# Mutating a minibinder against a ChsH2 zinc ribbon domain-containing protein

The target is an archaeal ChsH2 rubredoxin-like zinc ribbon domain-containing protein, or possibly one domain of it. Its partner is an 82-residue minibinder.

Target sequence: MNFESELSQGDFYIPECTECMKIVWPPSEFCNHCFGEVLLKKKVIEGKIIEFSRQGDAYFCLVEFEKEIRVMAKILKMPKIGQKVKISECGLINRNYFFHVV

Starting binder: QPPIFSINEIAILYDKDKTYKYKVIGIDITERISQVLAKLEDSDELYLLVQTPDGKLKLWNSTGELIAVAKYKNGDLEVIEQ

Predicted structure:
């Protein structure tokens, strides 16, 4: 299962090691803890904002999922630290992940 | 409170023998000082530079990794090892 393929289809799946059950982030084929195989297990939608800044008419923020994964995401309205958000769109642009949240 | 860097300024990060250059493309000083950076040679990957209450600066990459904790000194950033 390819993380980038699923992300390009708008589905954010959590990579998880099949041996030690740890989340592997950033995504990798093998766990950096025990070298076990990593599979896409759980689709997630809701996260929490932990940092943000403004660019133009929008904001870029770090959004934390599953208390462990953080991604850079775009939100249109000024957020607050701790604000819950949902993924509205995700995929790749120029080989970089993108996430939009609301 | 003024931003650490102005828009379009090149922020230089010194990490031991290495230097990294970022263009400042966004600023928010409403509640906290935070800035959006892009690598000088590739503007598609974005970073957040966020000042903490103790005055240190955290630099986050697009996959949410904390890649540096730094201090502002003499117009540039200097890595404080974590």

The site centres on the target strand from Ile50 to Gln55, with the hydrophobic Phe60, Leu62 and Met72 nearby and Trp25, Pro26, Met78 and Ile81 in surrounding loops. All structures and binding effects here, however plausible, are computed rather than measured. Each mutant is made from the best design so far, the incumbent, and compared with it.

## S34P

The predicted effect of S34P on binding is a large reduction. In the binder's third strand, Ser34 hydrogen-bonds to the backbone of target Phe52 and, through both side chain and backbone, to target Ser53. Proline has neither a hydroxyl nor an amide hydrogen, which may explain why the mutant finds no reliable placement. Serine stays.

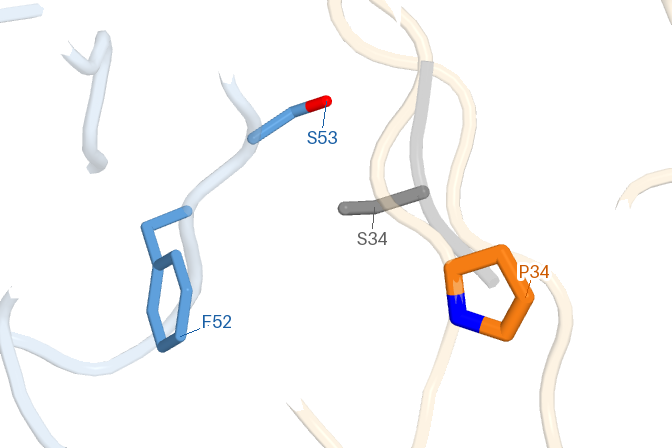
S34P beside target Phe52 and Ser53, overlaid on the earlier pose, with the old side chain gray, the new one orange and target residues blue. Here and below, any dashes link polar atoms that lie close in one sampled model; the text follows the consensus of the predictions, so the two can differ.

## I27E and L48M

For I27E with L48M, predicted binding is sharply down. Binder Ile27 pairs its backbone with that of target Arg54, while binder Leu48 rests against target Glu51, Phe60, Cys61 and Met72. A new charge or a more flexible side chain could unsettle these contacts, but the mutant's position is uncertain and the effects cannot be separated. Neither mutation is kept.

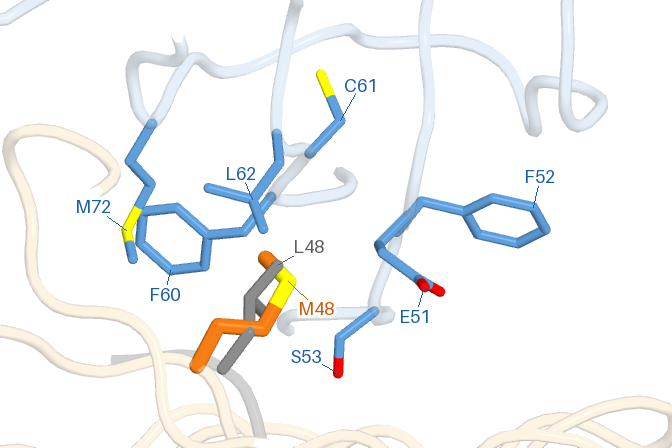
L48M among target Glu51, Phe60, Cys61, Leu62 and Met72.

## T30P and S34G

Together, T30P and S34G weaken modelled binding and are dropped. Binder Thr30 touches target Met78, but neither Pro30 nor Gly34 keeps a lasting contact. Binder Asp28 and Val36 also lose packing, and new contacts from binder Leu37 to target Gln55 and Phe60 apparently do not compensate. The missing serine hydrogen bonds are a plausible cause, though proline may contribute.

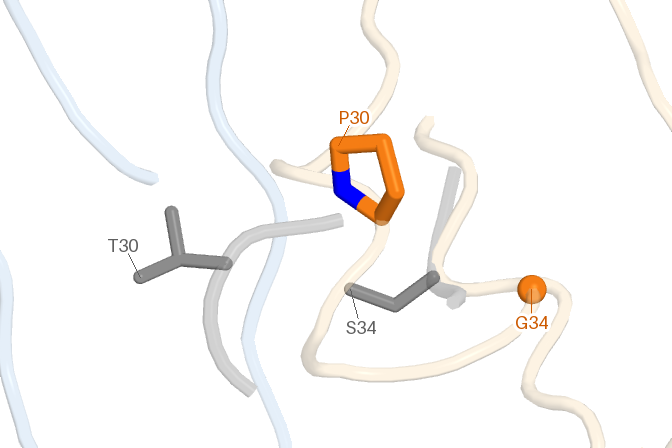
S34G and T30P, with the old binder overlaid on the new pose.

## T63D

With T63D in place, the binder is predicted to fall far short of the incumbent, and it has no well-defined bound arrangement. Binder Thr63, in a loop, makes a backbone hydrogen bond to target Trp25 and leans on target Tyr97. A carboxylate is costly to remove from water and probably suits these aromatic neighbours poorly.

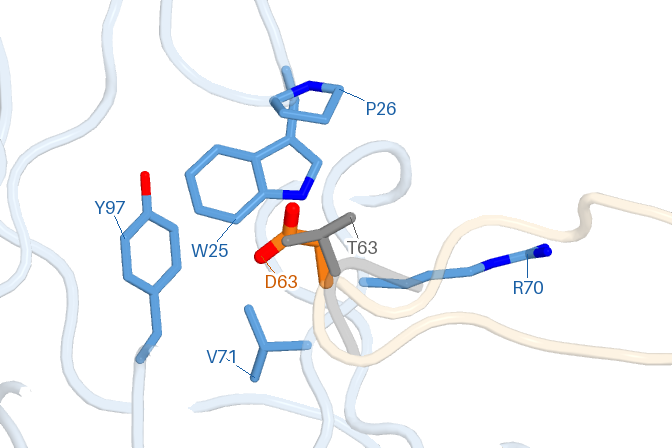
T63D overlaid on the earlier pose, near target Trp25, Pro26 and Tyr97.

## L48Y

L48Y is expected to be strongly detrimental to binding. Binder Leu48 is already surrounded by target residues, including Phe60 and Met72, so a rigid ring with a polar tip may not fit. No dependable complex emerges to confirm a clash, and the starting design remains the incumbent.

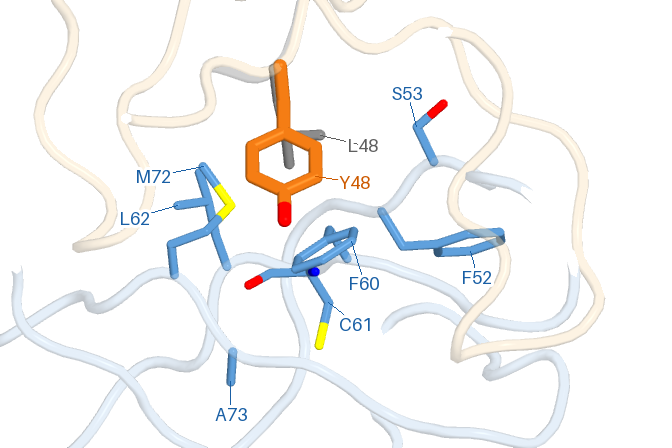
L48Y overlaid on the earlier pose, among target Phe52, Phe60, Leu62 and Met72.

## S34D and L46E

The computed effect of S34D with L46E is a steep loss of binding, with no settled placement. One new carboxylate replaces the serine that bonds to target Phe52 and Ser53, and the other replaces a leucine lying against target Phe60. Burying either charge could be enough, and both mutations are discarded.

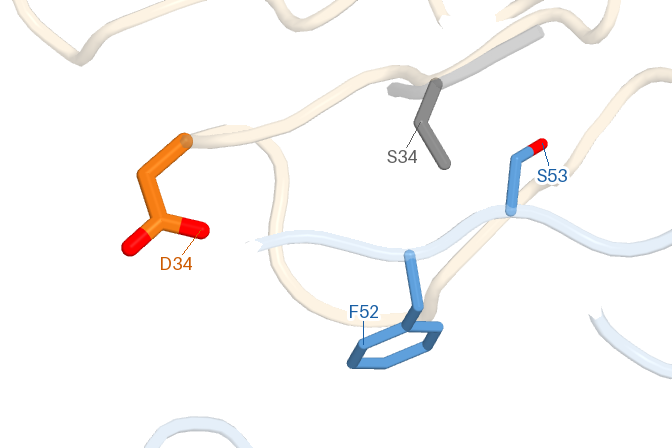
S34D overlaid on the earlier pose, beside target Phe52 and Ser53.

## D28S

The prediction for D28S is that binding is far down. Binder Asp28, in the second strand, lies against target Ser53 and Arg54. Serine is shorter and gives up a negative charge near the arginine, but without a trustworthy structure of the mutant this explanation is tentative. Aspartate is retained.

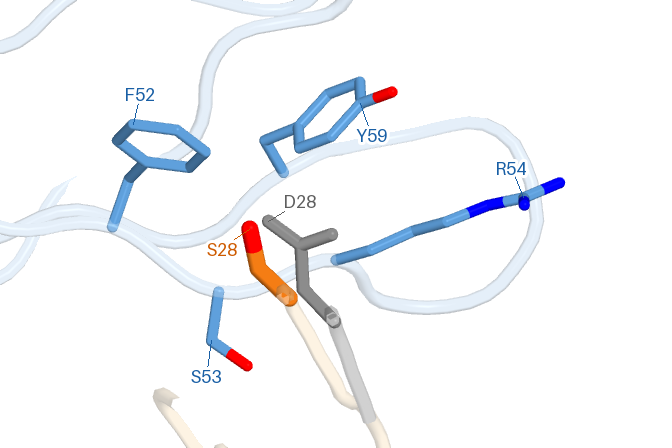
D28S with target Phe52, Ser53, Arg54 and Tyr59.

## I27V and V36I

I27V and V36I together strengthen predicted binding, and this mutant becomes the incumbent. Binder Val27 preserves the backbone hydrogen bond to target Arg54. Where binder Val36 touches only target Ser53, Ile36 also reaches Arg54, Gln55 and Phe60.

The broader packing may outweigh two losses: the contact of binder Asp28 with target Arg54, and the backbone hydrogen bond from binder Gln35 to target Ser53. Neither mutation is tested alone, so the gain belongs to the pair.

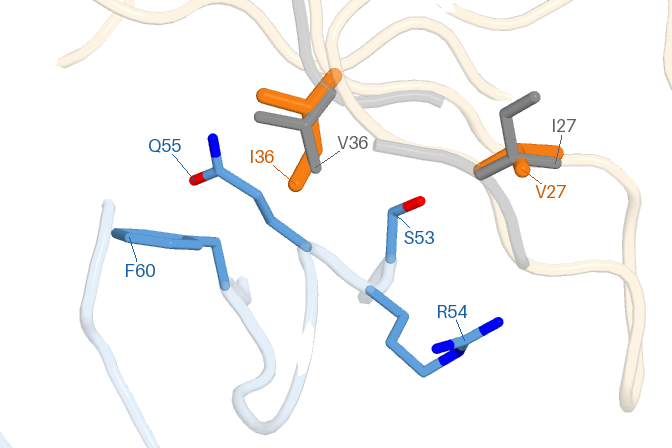
V36I and I27V with target Ser53, Arg54, Gln55 and Phe60.

## D28E and E45D

Carrying D28E and E45D, the binder underperforms the incumbent in the predictions. Binder Glu28 keeps the aspartate's contacts with target Ser53, adds packing against Phe52 and Met78, and forms a salt bridge with Arg54. Meanwhile binder Thr30 loses target Met78, and binder Asp45 lacks the glutamate's glancing contact with target Asn96. These changes do not readily explain the decline, and the pair is set aside.

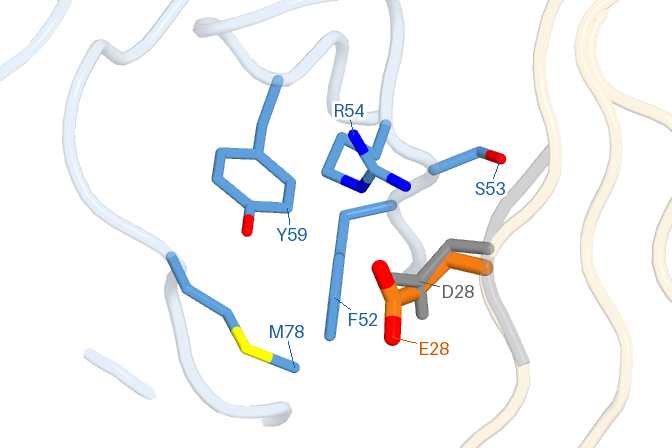
D28E with target Phe52, Ser53, Arg54 and Met78.

## E41D

E41D is expected to be about neutral for binding. Neither acid makes a persistent target contact from this binder loop, so shortening the side chain probably matters little. Binder Ser43 gains a backbone hydrogen bond to target Asn96 without evident benefit, and the incumbent stands.

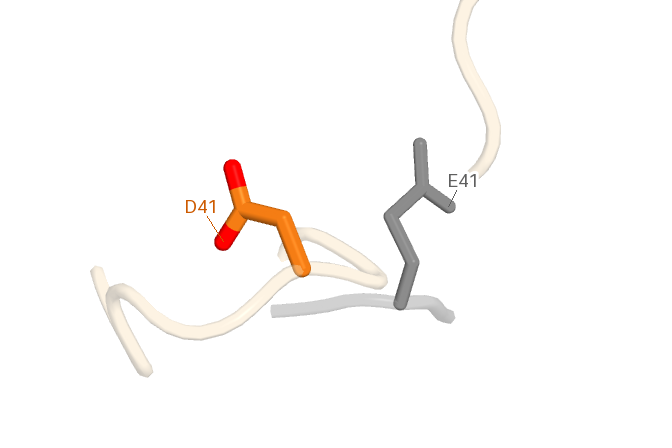
E41D, with no target residue near enough to show.

## E31K and S34V

The modelled effect of E31K with S34V is a large reduction in binding, leaving the complex ill defined. E31K reverses the charge of a loop residue that touches target Ile81. S34V removes the hydroxyl beside target Phe52 and Ser53. The result fits the earlier losses on replacing binder Ser34, although lysine may share the responsibility. Neither is adopted.

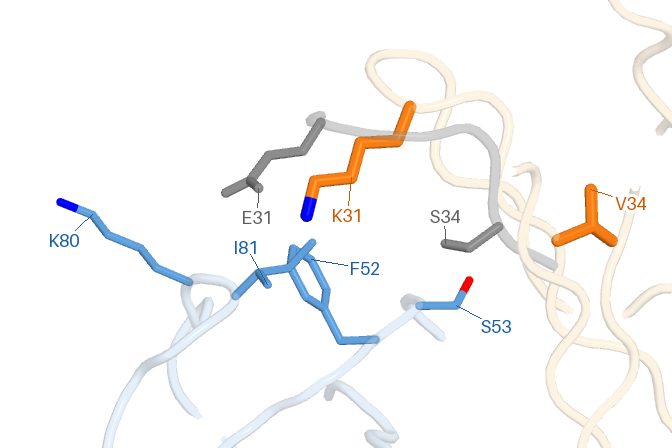
S34V and E31K overlaid on the earlier pose, near target Phe52, Ser53, Lys80 and Ile81.

## L48N

For L48N, computed binding is steeply down, and the mutant cannot be placed with confidence. In the incumbent, Leu48 nestles against target Glu51, Phe52, Ser53 and Leu62. Asparagine is roughly similar in size but polar, which suggests that this position needs hydrophobicity as well as fit.

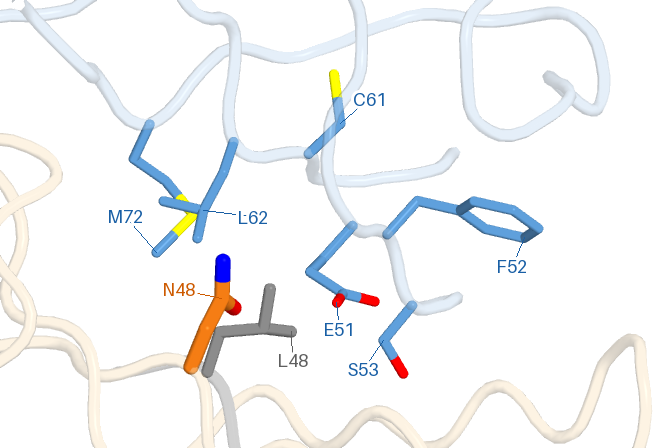
L48N overlaid on the earlier pose, among target Glu51, Phe52, Ser53 and Leu62.

## V27N

V27N greatly weakens predicted binding, and no convincing complex forms. Binder Val27 bonds to target Arg54 through its backbone, which asparagine could in principle also do. However, valine and isoleucine favor strand geometry more than asparagine or the glutamate tried earlier, so the side chain may act by holding the backbone in position. Valine stays.

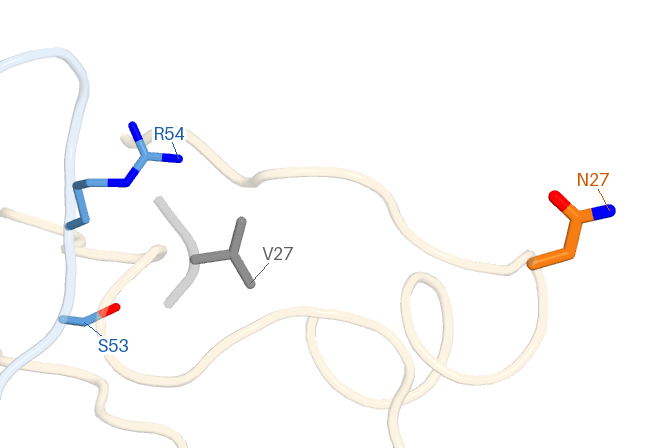
V27N overlaid on the earlier pose, beside target Ser53 and Arg54.

## Q35M and L48I

With Q35M and L48I in place, the binder is predicted to trail the incumbent by a wide margin, and its orientation is unresolved. Binder Gln35 only grazes target Ser53, whereas binder Leu48 is well enclosed. Moving the branch point toward the backbone could spoil that fit despite preserving hydrophobicity, though an effect of methionine cannot be excluded. Both are dropped.

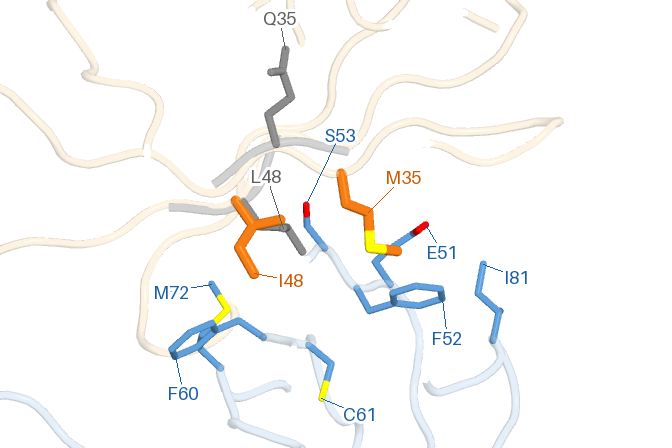
L48I and Q35M overlaid on the earlier pose, near target Glu51, Phe52, Ser53, Phe60 and Met72.

## S62Q

S62Q is expected to be beneficial for binding and is carried forward. Binder Ser62 pairs its backbone with that of target Met72. Gln62 keeps this hydrogen bond and also lies against the methionine, probably because its longer side chain offers more surface. That appears to offset the lost contacts of binder Leu48 with target Leu62 and binder Trp60 with target Arg70.

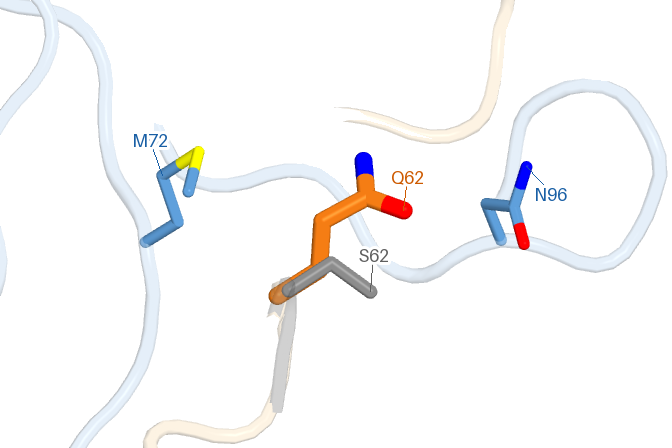
S62Q with target Met72 and Asn96.

## I25N

Judged against the new incumbent, the predicted effect of I25N is a large reduction in binding. Binder Ile25 rests on target Gln55, but Asn25 holds no stable contact and the binder shifts. Binder Val27 loses its backbone bond to target Arg54, and binder Asp28 loses its backbone bond to target Ser53 and its packing against Phe52.

New contacts, from binder Asp44 and Leu46 to target Asn96 and from binder Leu48 to target Cys61, do not make up the difference. Isoleucine, which stays, probably anchors the second strand.

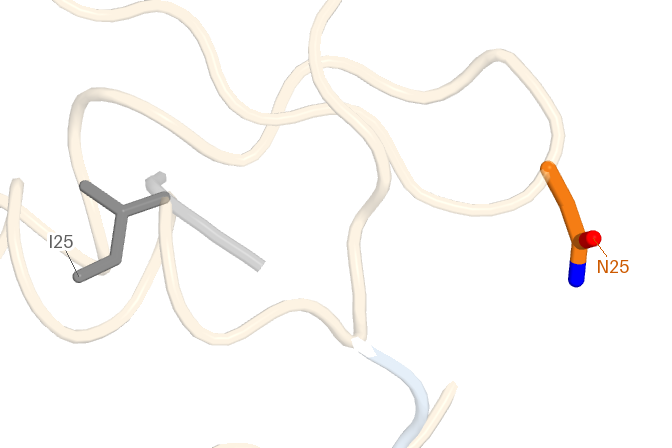
I25N, with the old binder overlaid on the new pose.

## T63I

For T63I, predicted binding is up, and the mutation is kept. Binder Ile63 retains the backbone hydrogen bond to target Trp25 and the contact with Tyr97, and adds packing against Pro26. Elsewhere, binder Arg32 meets target Ile81 and binder Trp60 regains target Arg70. Taken with T63D, this suggests that the patch of rings prefers a nonpolar partner.

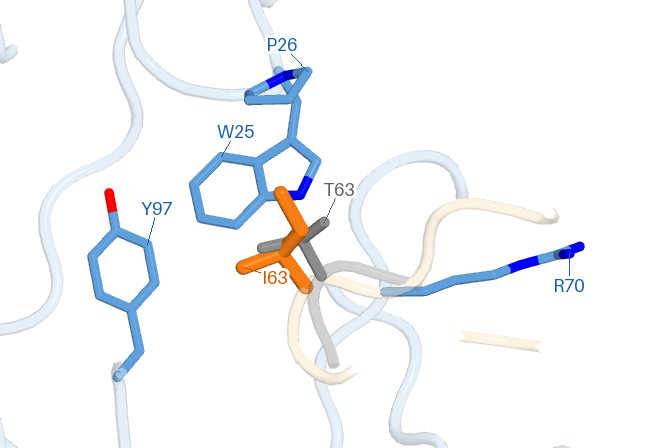
T63I with target Trp25, Pro26, Arg70 and Tyr97.

## The resulting design

The best design overall carries I27V, V36I, S62Q and T63I. It is predicted to bind far better than the starting binder, with a confidently modelled interface.

Final binder: QPPIFSINEIAILYDKDKTYKYKVIGVDITERISQILAKLEDSDELYLLVQTPDGKLKLWNQIGELIAVAKYKNGDLEVIEQ

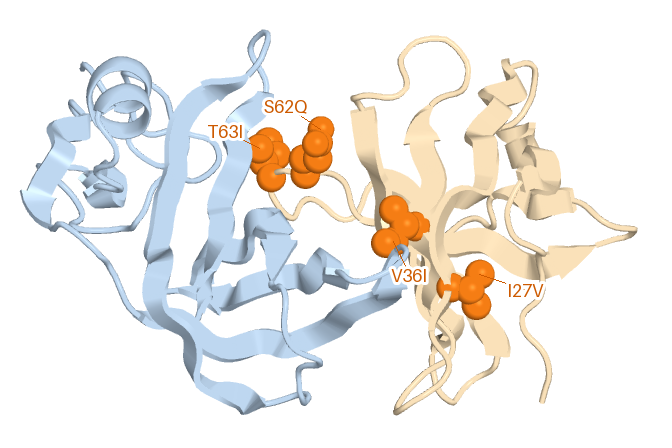
The whole final complex, with the target pale blue, the binder pale orange and the side chains that differ from the start as orange spheres.

## What this target wants from a binder

The predictions favor a binder that preserves hydrogen bonds along target Phe52, Ser53 and Arg54. That means serine at binder position 34, aspartate at 28, and hydrophobic, beta-branched residues at 25 and 27. Leucine is preferred at binder position 48, where tyrosine and asparagine each fare badly, as do methionine and isoleucine in double mutants. The salt bridge from binder Arg32 to target Glu51 appears in both the starting and final designs, but its importance is untested.

The predicted gains accompany added packing around this core: isoleucine at binder position 36 toward target Phe60 (tested only with Val27), glutamine at 62 against target Met72, and isoleucine at 63 against target Pro26 and Tyr97. The predictions disfavor replacing binder Ser34 or Leu48, putting polar residues at 25 or 27, and placing a negative charge at 63.